Side-chain substitutions in a nanobody against ribonuclease VapC

The site on the bacterial ribonuclease VapC posed a problem of mixed chemistry. Its largely helical surface presented leucine and phenylalanine side chains among arginines and aspartates, so a binder had to cover nonpolar surface while accommodating charges of both signs.

Target sequence: MILIDTSAWVEFLRDTGSPACIRVDASLDGDIATCHPVRMEVLAGARSDRHLRRLRGLLARATTLDTLASDSEDAASLYRTCRQHGETVRKLIDCLIGAHAIRAGVPVLHADADFDVLARHTALTVDGR

Starting nanobody (VHH) sequence: QVQLVESGGGLVQAGGSLRLSCAASGFTRIILFMGWYRQAPGKQRELVAAIWYGGDTEYADFVEGRFTISRGNAKNTVYLQMNSLSVEDTAVYYCATSRRYDEGITPTYWGQGTQVTVSS

Predicted structure:
Amino acid sequence: MILIDTSAWVEFLRDTGSPACIRVDASLDGDIATCHPVRMEVLAGARSDRHLRRLRGLLARATTLDTLASDSEDAASLYRTCRQHGETVRKLIDCLIGAHAIRAGVPVLHADADFDVLARHTALTVDGR
Amino acid sequence: QVQLVESGGGLVQAGGSLRLSCAASGFTRIILFMGWYRQAPGKQRELVAAIWYGGDTEYADFVEGRFTISRGNAKNTVYLQMNSLSVEDTAVYYCATSRRYDEGITPTYWGQGTQVTVSS
Repeated sequence: MILIDTSAWVEFLRDTGSPACIRVDASLDGDIATCHPVRMEVLAGARSDRHLRRLRGLLARATTLDTLASDSEDAASLYRTCRQHGETVRKLIDCLIGAHAIRAGVPVLHADADFDVLARHTALTVDGR
Repeated sequence: QVQLVESGGGLVQAGGSLRLSCAASGFTRIILFMGWYRQAPGKQRELVAAIWYGGDTEYADFVEGRFTISRGNAKNTVYLQMNSLSVEDTAVYYCATSRRYDEGITPTYWGQGTQVTVSS
């Protein structure tokens, strides 16, 4: 099972031809995960109620990893660990997504360098590397 | 190279049925949108029905429940079941798609079309 980050969803939805786009495409028939922070970011991009309905239909194929109270605390720890090693995760929400992935024991499929930073200094693993 | 191939058109009497098929090939990616459009002589091409990845469908108002779009077992194949056909349904029917999943999708790939002729 892999957790598909928002950045990889955007690559796929825009059909960019990037490695993340190709990996999302190859993964959609398989065992994929989402989490509430990713759902929030993807659905916030909807331009109309029709677009929103269609994005919901796409995300419904994924297993949703529920958020636990510990995920917020764990996300803060991930951010601080990276900073202690001299690197900054640009978006705190990526730490929250990373906390879900670590707790579930699943790799993250992404197109955002924040997850490479997380993978260097934490238990987070990335897909397609 | 992306190709869309329609089949199933032909001559049918009013009140009859036809089933159109569209197969997409040359795609290395999942197609997020597939649609049927039609064009009668001297008229603009118009949407008939569309289906999206995840199962959402859209129909033109003139369909009035007579047509059903569906996906085949292959994820890049769609069907249009047309029932209760009338002479007003006479047109060339085109399969169309886009690789993008944005609001307001305009198809960028088109088939050659299949003629549907409804006689009274």

Residues were numbered sequentially along each chain, without an antibody numbering scheme. All structures and outcomes were computed, and none was measured. Each variant was built on, and compared with, the best design so far, termed the incumbent.

1. Leucine in place of Tyr53 in CDR2, with lysine in place of Arg100 in CDR3, left the ranking essentially unchanged. Tyr53 had lain against target Leu28, Leu58 and Arg61 and hydrogen-bonded to the last, whereas leucine kept only the packing against Arg61. Either residue at binder position 100 merely grazed the target. The starting design remained the incumbent.

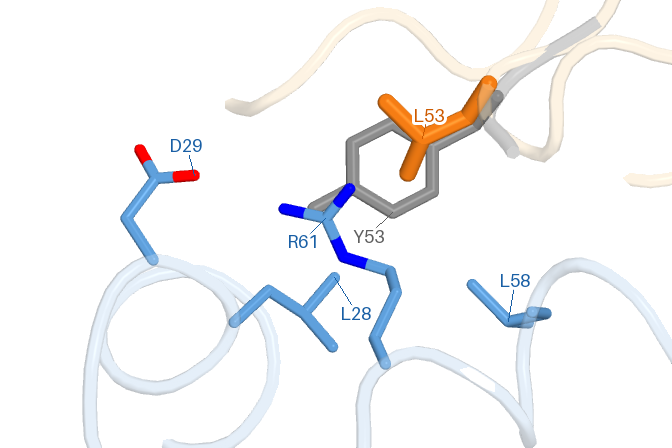
Leucine (orange) in place of Tyr53 (gray), with target Leu28, Asp29, Leu58 and Arg61 (blue). These views use one predicted model apiece and draw its polar contacts as dashes; the discussion ignores those that don't recur across predictions.

2. Serine in place of Arg29 in CDR1, with phenylalanine in place of Tyr53, was predicted to weaken binding. Arg29 had formed a salt bridge with target Asp15 and rested against Asp25. The variant could not be placed reliably, so loss of that charge and of the tyrosine hydroxyl offered only a tentative explanation.

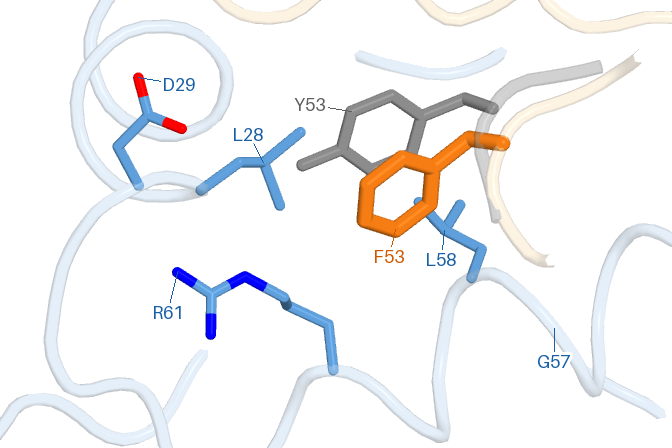
Phenylalanine in place of Tyr53, with target Leu28, Asp29, Leu58 and Arg61.

3. Threonine in place of Asp102 and aspartate in place of Glu103, both in CDR3, ranked level with the incumbent and were not retained. Binder position 102 stayed peripheral, while Asp103 preserved the hydrogen bond to target Ser48 and contact with His51, though not with Arg47. Binder Arg99 gained a salt bridge to target Asp15, without net benefit.

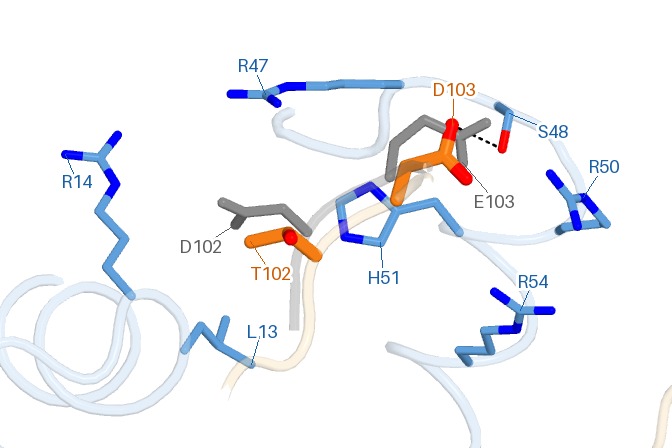
Threonine in place of Asp102 and aspartate in place of Glu103, with target Leu13, Arg47, Ser48 and His51.

4. Phenylalanine in place of Trp52 in CDR2 made no appreciable difference by the score, and the incumbent stood. Both rings lay against target Arg54, suggesting that the smaller one sufficed, although binder Glu103 lost its hydrogen bond to target Ser48.

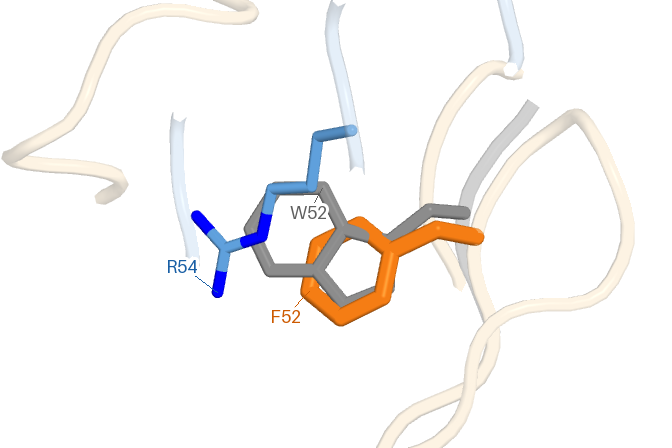
Phenylalanine in place of Trp52, with target Arg54.

5. With arginine in place of Ile30 in CDR1 and lysine in place of Glu58 in CDR2, the nanobody was expected to be a weaker binder. Ile30 had contacted target Asp25 and Leu28, and Glu58 had paired with target Arg54. No dependable pose emerged. Charge reversal beside an arginine and a new charge beside a leucine were both plausible causes.

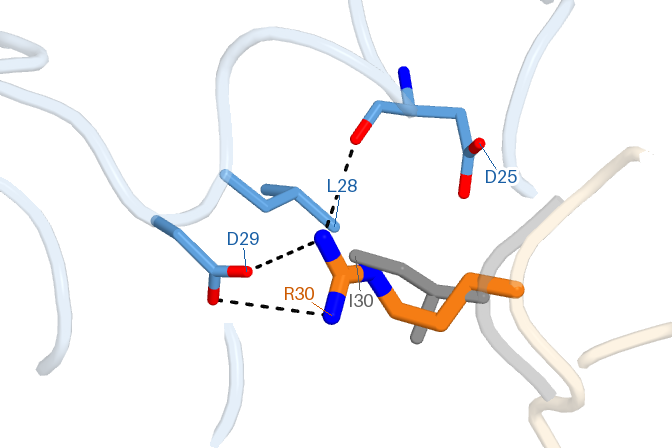
Arginine in place of Ile30, with target Asp25, Leu28 and Asp29.

6. Aspartate in place of Glu103, alone, was predicted to leave binding much as it was. The shorter acid still hydrogen-bonded to target Ser48 and touched Arg47 and His51, so either length appeared adequate. The incumbent was kept.

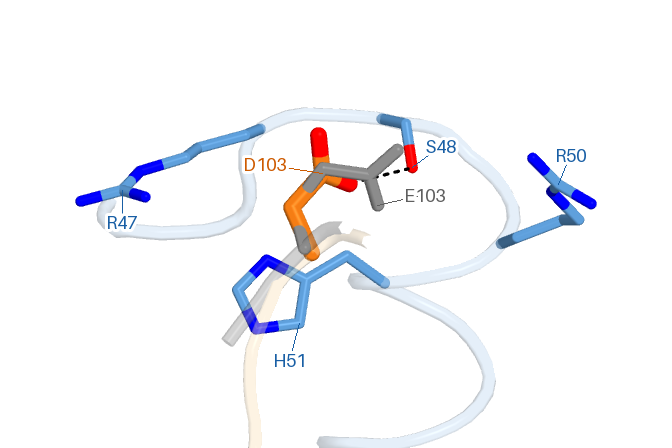
Aspartate in place of Glu103, with target Arg47, Ser48, Arg50 and His51.

7. Threonine in place of Arg29 was expected to reduce affinity. Threonine hydrogen-bonded to target Asp25 but forfeited the salt bridge to Asp15. Hydrogen bonds from the backbones of binder Ile30 and Tyr101, to target Asp25 and Leu13 respectively, also disappeared. New contacts from binder Arg99 and Arg100 to the target's aspartates apparently did not compensate, suggesting that the long, cationic Arg29 helped to seat the loops.

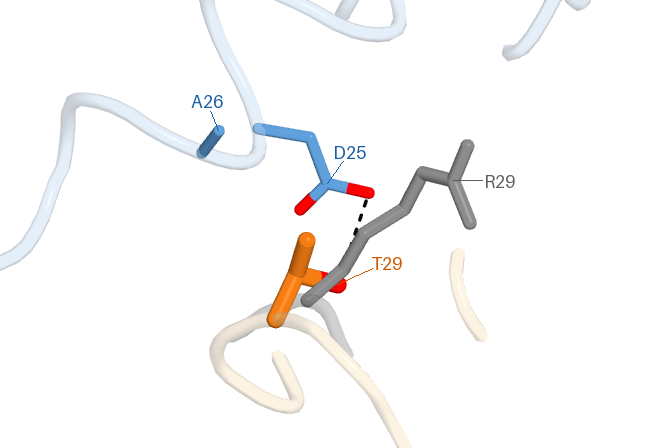
Threonine in place of Arg29, with target Asp25 and Ala26 and the earlier binder superimposed on the new pose.

8. Valine in place of Asp56 in CDR2 was predicted to strengthen binding, and this variant became the incumbent. Aspartate had formed salt bridges with target Arg53 and Arg54, whereas valine simply leaned on Arg53. Elsewhere, binder Arg99 gained a salt bridge to target Asp15, and framework Lys75 lost its own to target Asp29. The contacts did not readily explain the gain; possibly the aspartate's ion pairs had not repaid the cost of desolvating it.

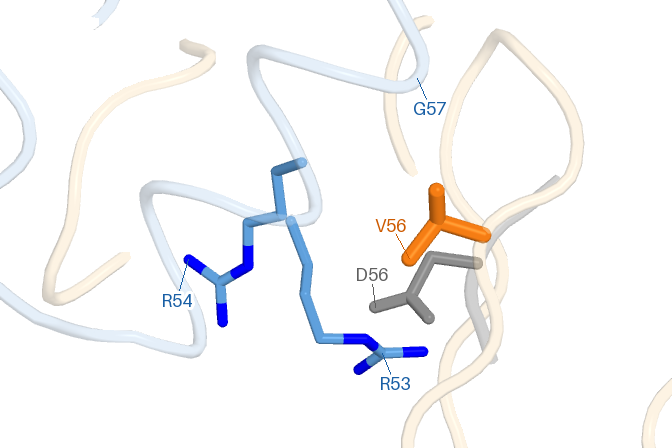
Valine in place of Asp56, with target Arg53, Arg54 and Gly57.

9. Leucine in place of Arg99 in CDR3, with aspartate in place of Glu103, ranked about the same as the new incumbent and was not adopted. Leucine made no persistent contact, giving up the salt bridge to target Asp15. Asp103 kept the bond to target Ser48, exchanged contact with Arg47 for His51, and bonded through its backbone to Arg54. The lost bridge was thus either dispensable or offset.

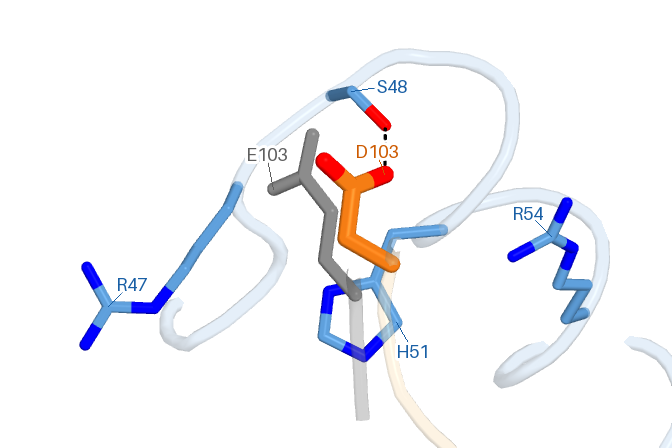
Aspartate in place of Glu103, with target Arg47, Ser48, His51 and Arg54.

10. Threonine in place of Gly54 in CDR2 was inferior by the score. Glycine had only brushed target Gly57 and Arg61, while threonine pressed against Gly57 and Leu58. Binder Glu58 gained a salt bridge to target Arg50, but binder Tyr53 and Tyr101 lost contact with target Leu58 and Leu55, respectively. The added bulk may have displaced more useful packing.

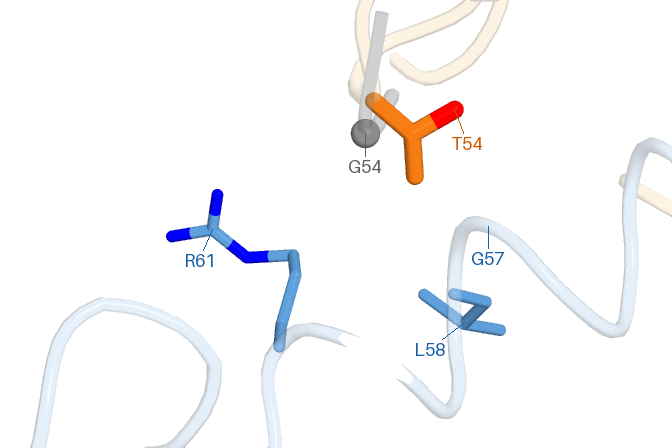
Threonine in place of Gly54, with target Gly57, Leu58 and Arg61.

11. Serine in place of Trp52, combined with arginine in place of Tyr101 in CDR3, ranked far worse. Trp52 had covered target Arg54, and Tyr101 had nestled among target Leu13, Arg54, Leu55 and Leu58. The new complex was too uncertain to assign contacts. Removing both rings and directing a cation toward leucines and an arginine probably contributed, in unknown proportions.

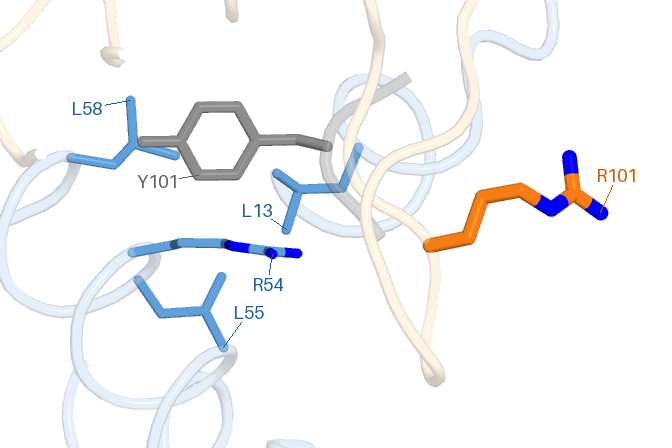
Arginine in place of Tyr101, overlaid on the earlier design's pose, with target Leu13, Arg54, Leu55 and Leu58.

12. Leucine in place of Tyr101, with aspartate in place of Glu103, was expected to enhance affinity greatly, and both were carried forward. Leu101 contacted target Leu13 and Leu58 and hydrogen-bonded through its backbone to Arg54. Asp103 held target Ser48 and added a salt bridge to Arg54, while binder Arg100 now bonded to the backbone of target Leu13 and lay against Arg14. Because Asp103 had been neutral earlier, a better fit of leucine to the nonpolar patch seemed likely, although the substitutions may have acted together.

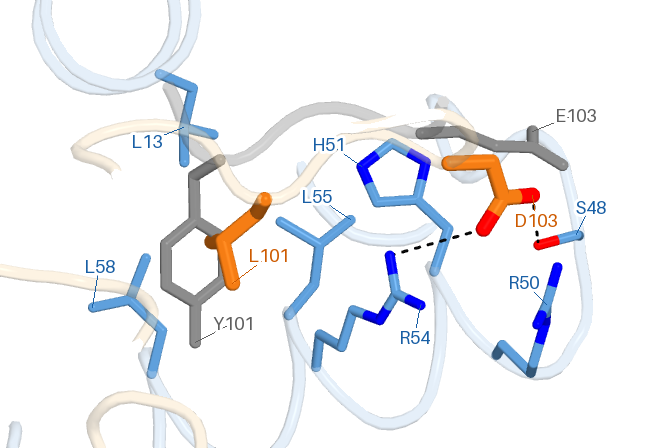
Leucine in place of Tyr101 and aspartate in place of Glu103, with target Leu13, Ser48, Arg54 and Leu58.

13. Asparagine in place of Ile30 and histidine in place of Gly54 were predicted to weaken binding severely. Asparagine preserved the contacts with target Asp25 and Leu28 and added hydrogen bonds to Asp25, while histidine reached target Arg54 and Gly57. However, binder Arg29 lost a salt bridge to target Asp25, and binder Tyr53 a hydrogen bond to the backbone of target Leu28. Crowding at binder position 54, as inferred for threonine, or polarity at position 30 could have been responsible.

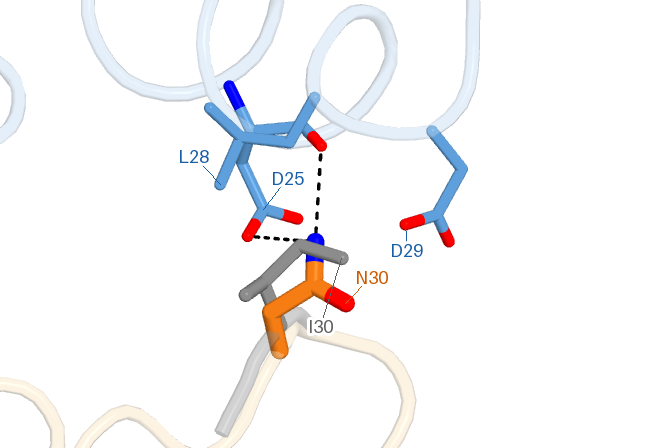
Asparagine in place of Ile30, with target Asp25, Leu28 and Asp29.

14. With phenylalanine in place of Tyr53 and tyrosine in place of Leu101, the variant was expected to be a much weaker binder. Phenylalanine retained the ring packing but lost hydrogen bonds to target Leu28, Asp29 and Arg61. Tyr101 spread onto target Arg54 and Leu55 without leucine's backbone hydrogen bond. Binder Arg100 lost its hold on target Leu13 and Arg14, and Asp103 its bridge to target Arg54, although binder Arg99 gained one to target Asp25. This was consistent with a preference for Leu101, but did not isolate it.

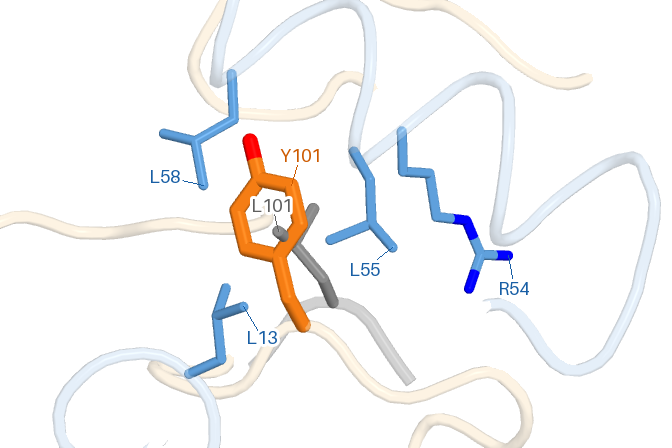
Tyrosine in place of Leu101, with target Leu13, Arg54, Leu55 and Leu58.

15. Methionine in place of Phe33 in CDR1, with phenylalanine in place of Trp52, was superior by the score, and both were retained. Neither residue at binder position 33 engaged the target persistently, Phe52 kept the contact with target Arg54, and binder Asp102 newly met target His51. Since Phe52 alone had been neutral in an earlier background, an indirect effect of methionine was possible, but the contacts left the cause unresolved.

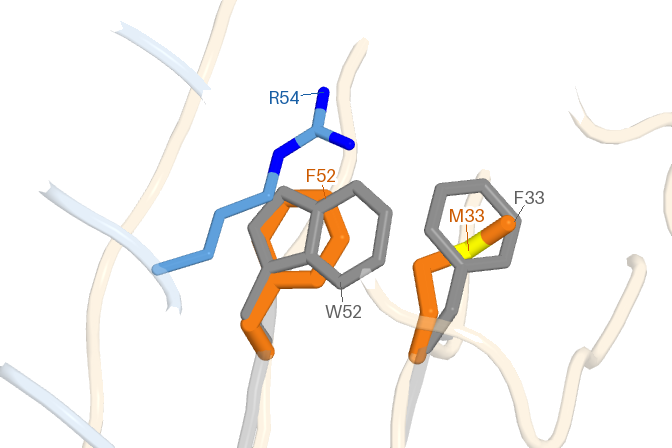
Methionine in place of Phe33 and phenylalanine in place of Trp52, with target Arg54.

This last variant was the best overall and ranked far better than the start, carrying the substituted residues Met33, Phe52, Val56, Leu101 and Asp103. Its interface was predicted with confidence.

Final sequence: QVQLVESGGGLVQAGGSLRLSCAASGFTRIILMMGWYRQAPGKQRELVAAIFYGGVTEYADFVEGRFTISRGNAKNTVYLQMNSLSVEDTAVYYCATSRRLDDGITPTYWGQGTQVTVSS

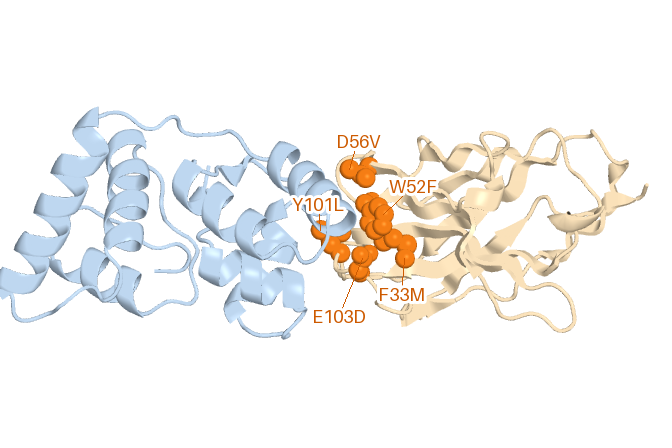
The final complex, with the target pale blue, the binder pale orange and side chains differing from the start as orange spheres.

Taken together, the predictions favored a nonpolar core flanked by complementary charges. In the core, they favored leucine at binder position 101 against target Leu13 and Leu58, with binder Ile30 and Tyr53 covering target Leu28 and the unvaried Leu32 meeting target Phe12. On the acidic flank, they favored arginine at binder position 29, reaching target Asp15 and Asp25. On the basic flank, the preferred arrangement surrounded target Arg54 with an aromatic ring at binder position 52 and acids at 58 and 103, but placed valine rather than aspartate at 56. The changes to avoid, by these predictions, were shortening and neutralizing Arg29 and enlarging Gly54. On the less certain evidence of paired substitutions, the same applied to a polar residue at binder position 30, removal of the Tyr53 hydroxyl, and positive charge at 58 or 101.